Researcher: How does a nanobody grip a surface where small nonpolar patches lie among charged side chains and exposed loop backbone? That is the problem at this site on a bacterial nuclear transport factor 2 family protein.

The target sequence is: MTPEEQLIQRYFEAFNRHDIEGVMACFHDHPLIVDSEGRRFEGREEVRRHYETSFALFPDGRCDLRLLTGHDGHGVAESLFHGTRPREGKVVEALGAEVVEVVNDKIKEIRDYHRPAPAKAA

The starting nanobody is: EVQLVESGGGLVQAGGSLGLSCSASGLIFSTAMFGWYRQAPGKQREFVARITDSGNTLYADTVKGRFTISRDNAKNTVYLQMNSLKPEDTAVYYCSSIDSEDRLYWGQGTLVTVSS

Co-folded model of the target and the binder:
Amino acid sequence: MTPEEQLIQRYFEAFNRHDIEGVMACFHDHPLIVDSEGRRFEGREEVRRHYETSFALFPDGRCDLRLLTGHDGHGVAESLFHGTRPREGKVVEALGAEVVEVVNDKIKEIRDYHRPAPAKAA
Amino acid sequence: EVQLVESGGGLVQAGGSLGLSCSASGLIFSTAMFGWYRQAPGKQREFVARITDSGNTLYADTVKGRFTISRDNAKNTVYLQMNSLKPEDTAVYYCSSIDSEDRLYWGQGTLVTVSS
């Protein structure tokens, strides 16, 4: 495993434990997330709030990592997100990929390309 | 400005009960979801309970059967009734809210100490 792949794997492990401090420990001092709708979350406070919101919306939420590759400050991770929509009570599965930029052994940027999937009845 | 204000924290003996309240302002209460989280010293904040705008509830396994979340839309208030308290329930308890646009808000917290 490359350092980039090890970092991204730790990020997914922390995400799946809903471990906000573990997630944030993977991020650079000046991170950026661009989600699948083009929304930008800039800096540690916005990035933290992004994940806290995800954990609050999907208490059962997790990403099953499928493919991971990374080297030379770049990574791509394909994963399947699972969660239950709180307002509808419907299971959601969303396949997608994240393009990750790594600087100084920290995640500097994530561009998220998860596809919307049809909700399944809970 | 959205404000969430917890109250009702304090010192209680093991086996006892305590009710927490969270007053919400600056959002449309009836369309918001609310939750309770707690953070013990040296530990990460953890999920306790959540209530949706339609009244559906979810509880962490560690509190199921002992804690009850409820809401009063007329008073813009969310409650956490905590029964059969244990020393491991000692924590700062935080109210949270997710509005209809999925924006997350936090209260300042109220301390609950459970002594043996």

Modeller: Every structure and outcome here comes from prediction, with nothing measured. Numbering runs sequentially along each chain, not by an antibody scheme. Each round mutates the working design, meaning the best so far, and is judged against it.

Researcher: What comes of mutating the binder's Gly55 to Asp, in CDR2?

Modeller: The modelled interaction stays about the same. Neither residue makes lasting contact with the target, so the added charge appears to have no partner. Gly55 stays.

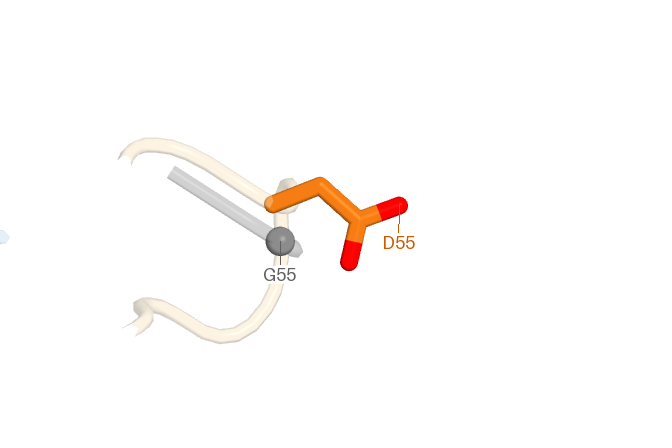
Gly55 to Asp, with old side chains gray, new ones orange and target residues blue in the close-ups, though none is near enough to draw here. Each close-up shows one of several predicted models, with close polar atoms joined by dashes; some don't hold up in repeat predictions, and the text doesn't count them.

Researcher: And Leu58 to Lys in CDR2, with Asp102 to Gln in CDR3?

Modeller: The modelled interaction gets much weaker, and both mutations are dropped. Leu58 rests against the target's Pro59, while Asp102 touches its Leu57 and forms a salt bridge with its Arg87. The variant cannot be placed reliably. Adding charge at a nonpolar contact or removing it from an ion pair could each be responsible.

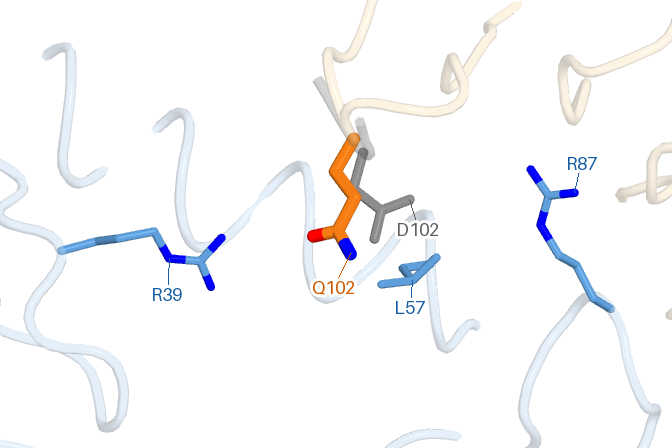
Asp102 to Gln, with target Arg39, Leu57 and Arg87.

Researcher: What about Thr31 to Asp, in CDR1?

Modeller: Predicted strength hardly moves, so Thr31 remains. Both versions make a backbone hydrogen bond to target Arg87, which plausibly depends little on the side chain at 31.

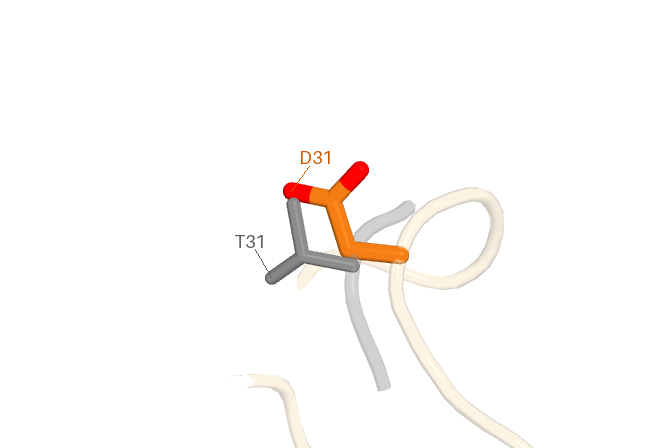
Thr31 to Asp, with no target residue close enough to show.

Researcher: How do Ser54 to Thr in CDR2 and Ile98 to Leu in CDR3 fare?

Modeller: They strengthen the modelled interaction, and both enter the working design. Position 54 has no consistent contact before or after, and either residue at 98 lies against Ala56 and Leu57 on a target helix. Leucine branches farther from the backbone and may fit that patch better, but the contacts don't reveal which mutation helps.

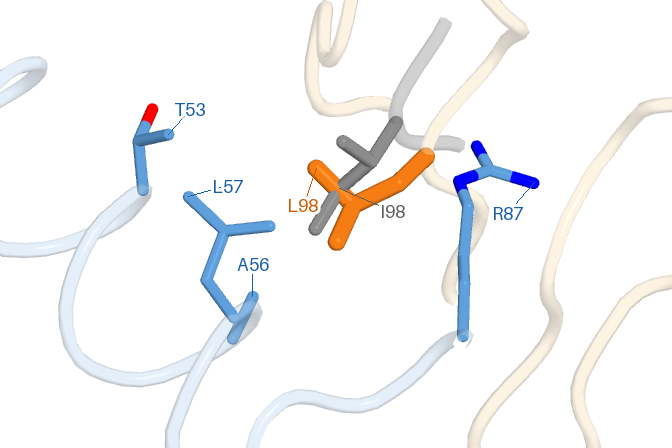
Ile98 to Leu, with target Thr53, Ala56, Leu57 and Arg87.

Researcher: Suppose Leu98 goes to Ile and Leu104 to His, both in CDR3?

Modeller: A much weaker modelled interaction results, so the leucines stay. Leu98 covers target Ala56 and Leu57, and Leu104 meets target Glu52 and Ala56, whereas the variant has no dependable placement. Since the starting design accommodates Ile98, suspicion falls on the more polar histidine, though it isn't tested alone.

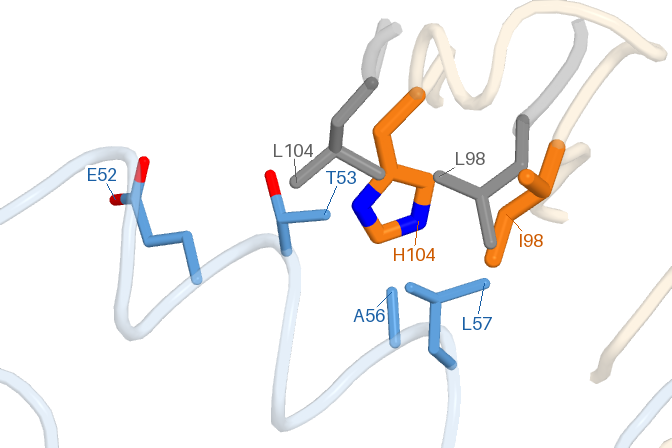
Leu98 to Ile and Leu104 to His, with target Glu52, Thr53, Ala56 and Leu57.

Researcher: What happens with Leu58 to Val and Leu98 to His?

Modeller: The modelled interaction weakens sharply, and neither is kept. The leucines' contacts with target Pro59, Ala56 and Leu57 give way to an uncertain arrangement. Valine may be too short, histidine too polar, or both.

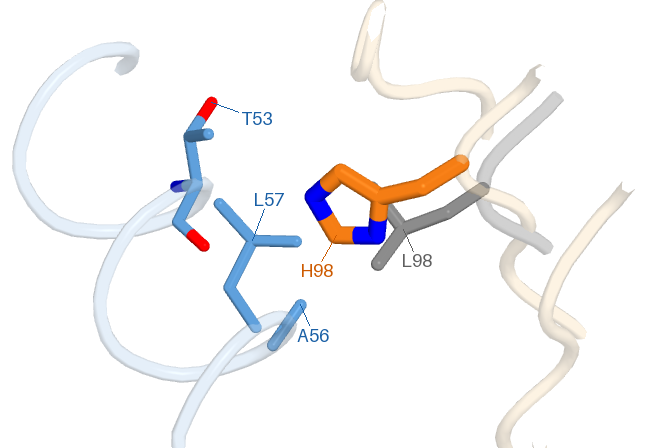
Leu98 to His, with target Thr53, Ala56 and Leu57.

Researcher: And Asp53 to Tyr in CDR2, together with Asp102 to Glu?

Modeller: The modelled interaction gets stronger, and both are carried forward. The aspartates' salt bridges to target Arg87 disappear. Tyr53 lies against that arginine instead, while Glu102 only grazes target Arg39, Thr53 and Leu57. The binder's Arg50 gains a hydrogen bond to the Leu57 backbone and contact with Pro59, its Met33 trades Arg87 for Leu57, and its Leu98 loses Ala56. Exposed salt bridges compete with water, so an aromatic ring against arginine may be a good exchange, but the credit belongs to the pair.

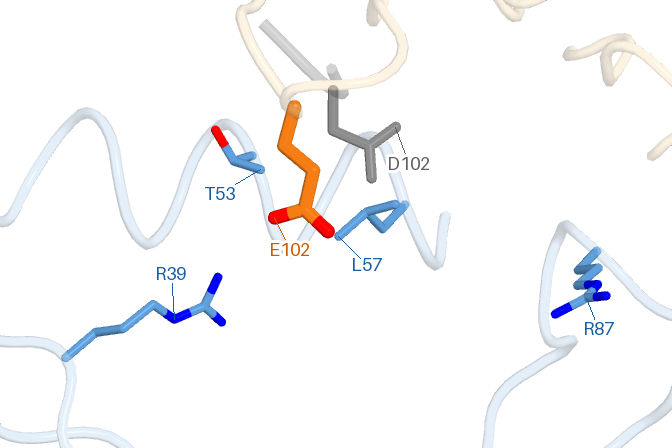
Asp102 to Glu, with target Arg39, Thr53, Leu57 and Arg87.

Researcher: What does Thr54 to Trp do?

Modeller: It makes the modelled interaction far weaker, so Thr54 stays. Threonine just brushes target Pro86 and Arg87, and with tryptophan no convincing complex emerges. There is probably too little room beside that loop for an indole ring.

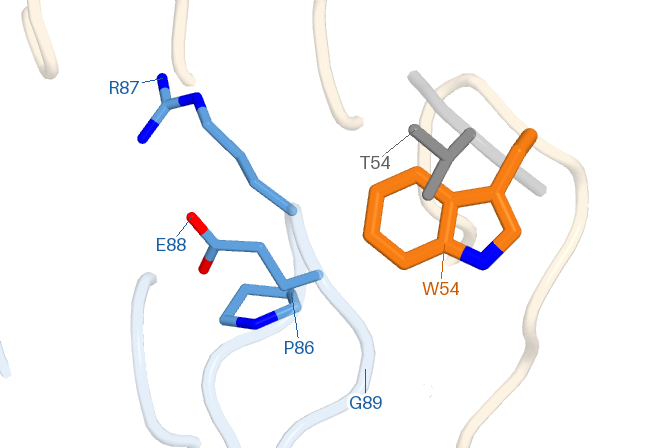
Thr54 to Trp, with target Pro86, Arg87, Glu88 and Gly89.

Researcher: How about Met33 to Phe in CDR1, with Asn56 to Ser in CDR2?

Modeller: The modelled interaction is much weaker, and the pair is discarded. Met33 touches target Leu57 and Pro86, but phenylalanine keeps only Pro86. Asn56 sits against target Gly89, which serine scarcely reaches. The binder's Arg50 also loses its bond to the Leu57 backbone. A rigid ring may fit worse than flexible methionine, though shortening residue 56 could matter too.

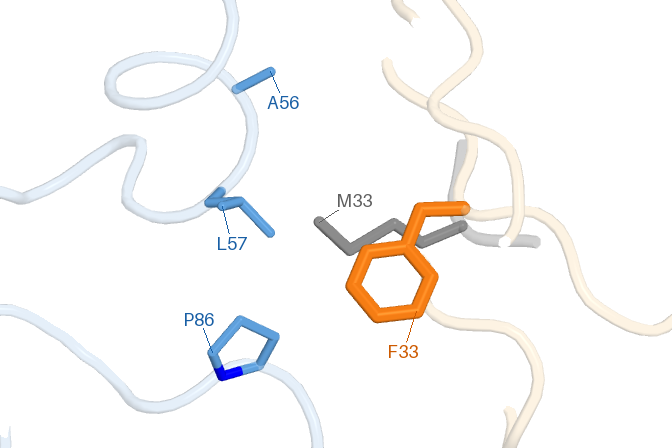
Met33 to Phe, with target Ala56, Leu57 and Pro86.

Researcher: And Leu98 to Asn alone?

Modeller: That greatly weakens the modelled interaction, so Leu98 is retained. Its contact with target Leu57 is replaced by no trustworthy arrangement. Asparagine is roughly leucine's size but polar, which suggests this spot needs a hydrocarbon surface.

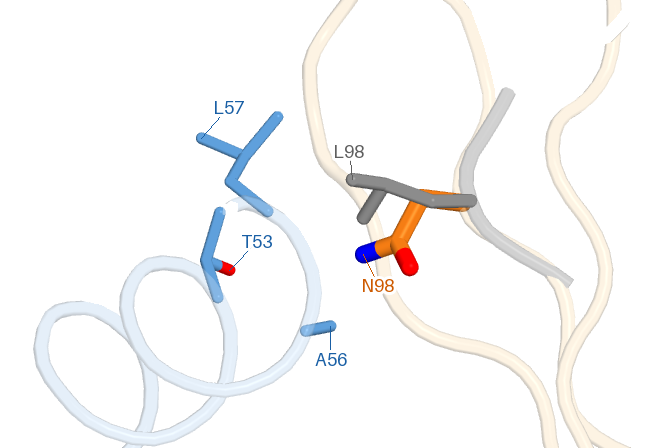
Leu98 to Asn, laid onto the earlier design's pose, with target Thr53, Ala56 and Leu57.

Researcher: What of Leu58 to Val with Glu102 to Ile?

Modeller: The modelled interaction becomes far weaker, and the working design stands. Leu58 contacts target Pro59 and Glu102 has only glancing contacts, while the variant's position is unresolved. Val58 also appears in an earlier weakened pair, hinting that reach matters there, but Ile102 may contribute.

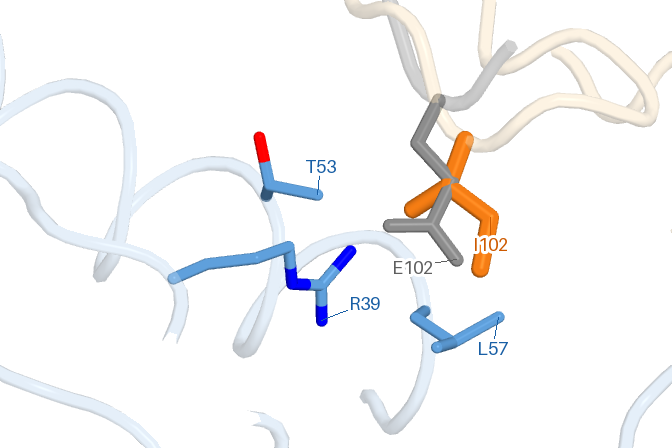
Glu102 to Ile, with target Arg39, Thr53 and Leu57.

Researcher: How does the round with Leu58 to Gln and Leu98 to Thr go?

Modeller: It gives a much weaker modelled interaction and isn't adopted. The binder shifts: residue 58 leaves target Pro59 to skim Asp60, and residue 98 moves from target Leu57 to Pro86. Binder Thr31 gains a backbone hydrogen bond to Arg87, and framework Tyr37 touches Ala56 and bonds to its backbone. However, binder Met33, Thr52 and Asn56 lose Leu57, Pro86 and Gly89, respectively. The new hydrogen bonds apparently don't repay the lost packing.

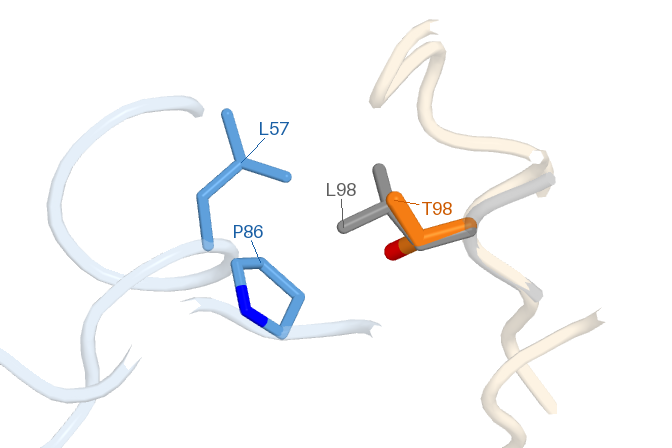
Leu98 to Thr, with the old binder laid onto the new pose beside target Leu57 and Pro86.

Researcher: What about Leu98 to Glu?

Modeller: The modelled interaction weakens greatly, and leucine stays. Where Leu98 meets target Leu57, glutamate yields no reliable complex. Stripping water from a carboxylate beside a nonpolar patch is probably costly, in line with the asparagine result.

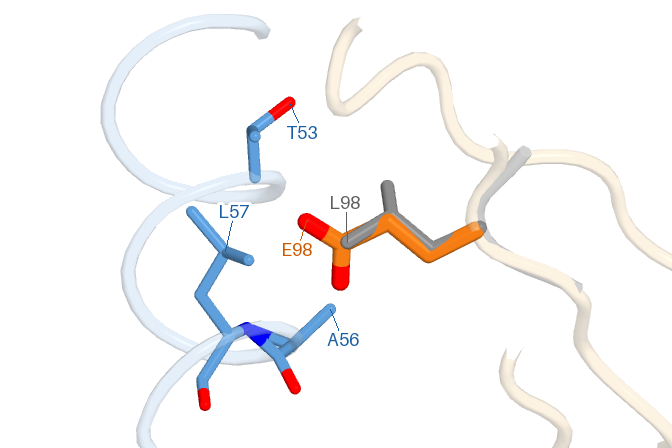
Leu98 to Glu, laid onto the earlier design's pose, with target Thr53, Ala56 and Leu57.

Researcher: And Glu102 to His?

Modeller: The modelled interaction is essentially unchanged, so Glu102 remains. Histidine settles against target Leu57, replacing light contacts with Arg39, Thr53 and Leu57. A negative charge at 102 seems unnecessary in this design.

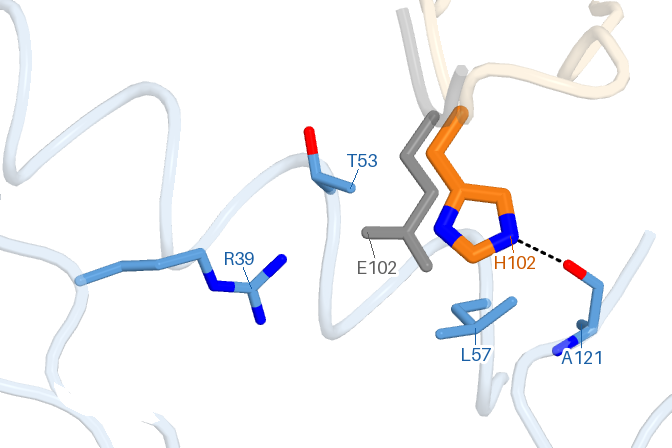
Glu102 to His, with target Arg39, Thr53, Leu57 and Ala121.

Researcher: What follows from Tyr53 to Arg with Leu58 to Val?

Modeller: A far weaker modelled interaction, so neither is taken up. Tyr53 and Leu58 lie against target Arg87 and Pro59, respectively, and the variant finds no clear docking position. Arginine could repel Arg87, but every variant containing Val58 fares poorly, so repulsion can't be singled out.

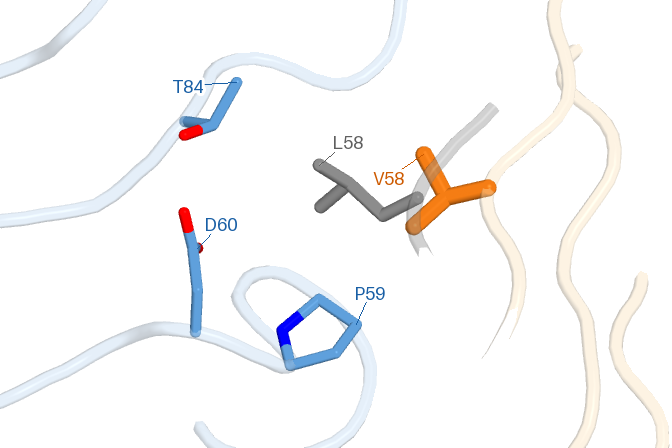
Leu58 to Val, with target Pro59, Asp60 and Thr84.

Researcher: And Arg50 to Tyr with Leu58 to Lys, both in CDR2?

Modeller: Together they leave the modelled interaction much weaker and are set aside. Arg50 hydrogen-bonds to the backbone of target Ala56 and Leu57, and joins Leu58 against Pro59. The variant's placement is too uncertain to read. Tyrosine probably can't reproduce arginine's spread of hydrogen-bond donors, and lysine brings charge to a nonpolar contact; either might explain it.

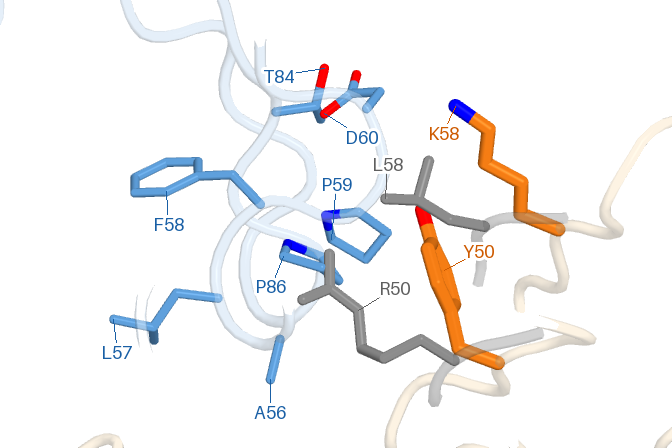
Arg50 to Tyr and Leu58 to Lys, with target residues including Ala56, Leu57, Pro59 and Pro86.

Researcher: How do Glu102 to Gln and Leu104 to Val turn out?

Modeller: The modelled interaction gets much weaker, and both are left out. Gln102 goes beyond glutamate's light contacts, pressing on target Thr53 and making a backbone hydrogen bond to it. Val104 keeps target Glu52 but loses Ala56, which binder Leu98 picks up, while binder Met33 loses Leu57. The shorter valine may disturb packing along the helix, though these modest changes don't fully explain so large a drop.

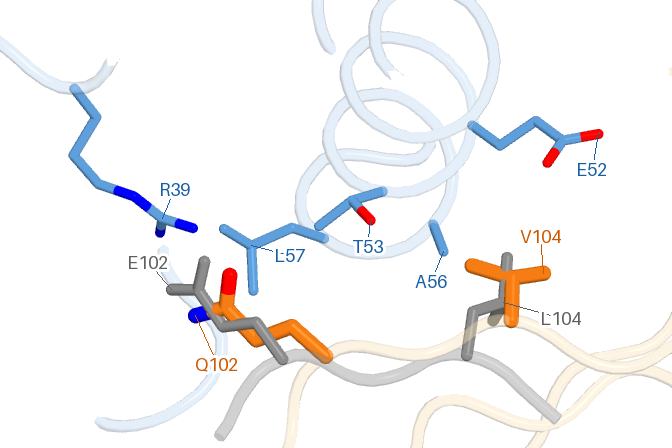
Glu102 to Gln and Leu104 to Val, with target Arg39, Glu52, Thr53, Ala56 and Leu57.

Researcher: What does Thr52 to Ser do, in CDR2?

Modeller: It strengthens the modelled interaction and joins the working design. Serine keeps threonine's contact with target Pro86 and adds a hydrogen bond to its backbone. Binder Arg50 now touches Pro86 too, and binder Thr54 rests against Arg87 and bonds to its backbone. Removing a methyl group plausibly lets the loops sit closer.

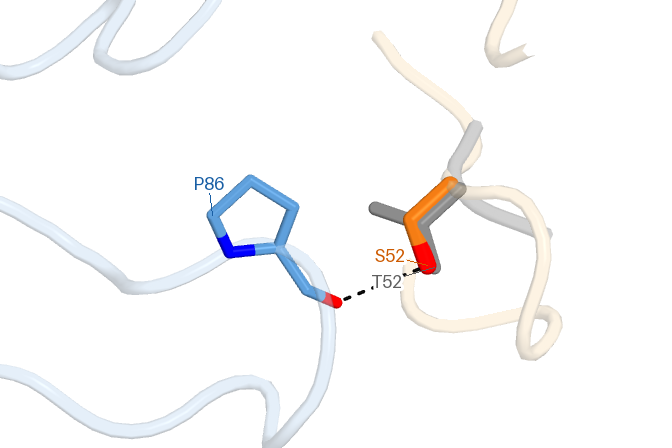
Thr52 to Ser, with target Pro86.

Researcher: Which design is best overall?

Modeller: The one combining Thr52 to Ser, Asp53 to Tyr, Ser54 to Thr, Ile98 to Leu and Asp102 to Glu. Its modelled interaction is far stronger than the starting design's, and its interface is confidently predicted.

Its sequence is: EVQLVESGGGLVQAGGSLGLSCSASGLIFSTAMFGWYRQAPGKQREFVARISYTGNTLYADTVKGRFTISRDNAKNTVYLQMNSLKPEDTAVYYCSSLDSEERLYWGQGTLVTVSS

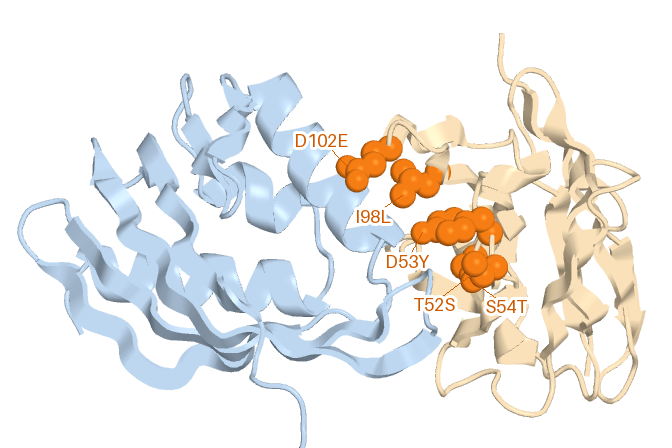
The whole final complex, with the target pale blue, the binder pale orange and side chains that differ from the start as orange spheres.

Researcher: So what does this target want from a binder?

Modeller: The predictions favor nonpolar packing over its Ala56, Leu57 and Pro59. The clearest case is binder Leu98, where asparagine or glutamate alone is very costly. Leu58 covers Pro59, flexible Met33 spans Leu57 and Pro86, and Leu104 lies against Glu52. These look worth keeping, as does Arg50 with its bond to the Leu57 backbone, though their evidence comes only from paired mutations.

They also favor a close fit to the target's Pro86 and Arg87, with the binder's small polar Ser52, Thr54 and Asn56 bonding to backbone and aromatic Tyr53 against the arginine. The starting salt bridges appear dispensable, and binder positions 31, 55 and 102 each tolerate a substitution. The predictions argue against polarity at 98 and bulk at 54 and, less certainly, against shorter or polar replacements for the leucines at 58 and 104.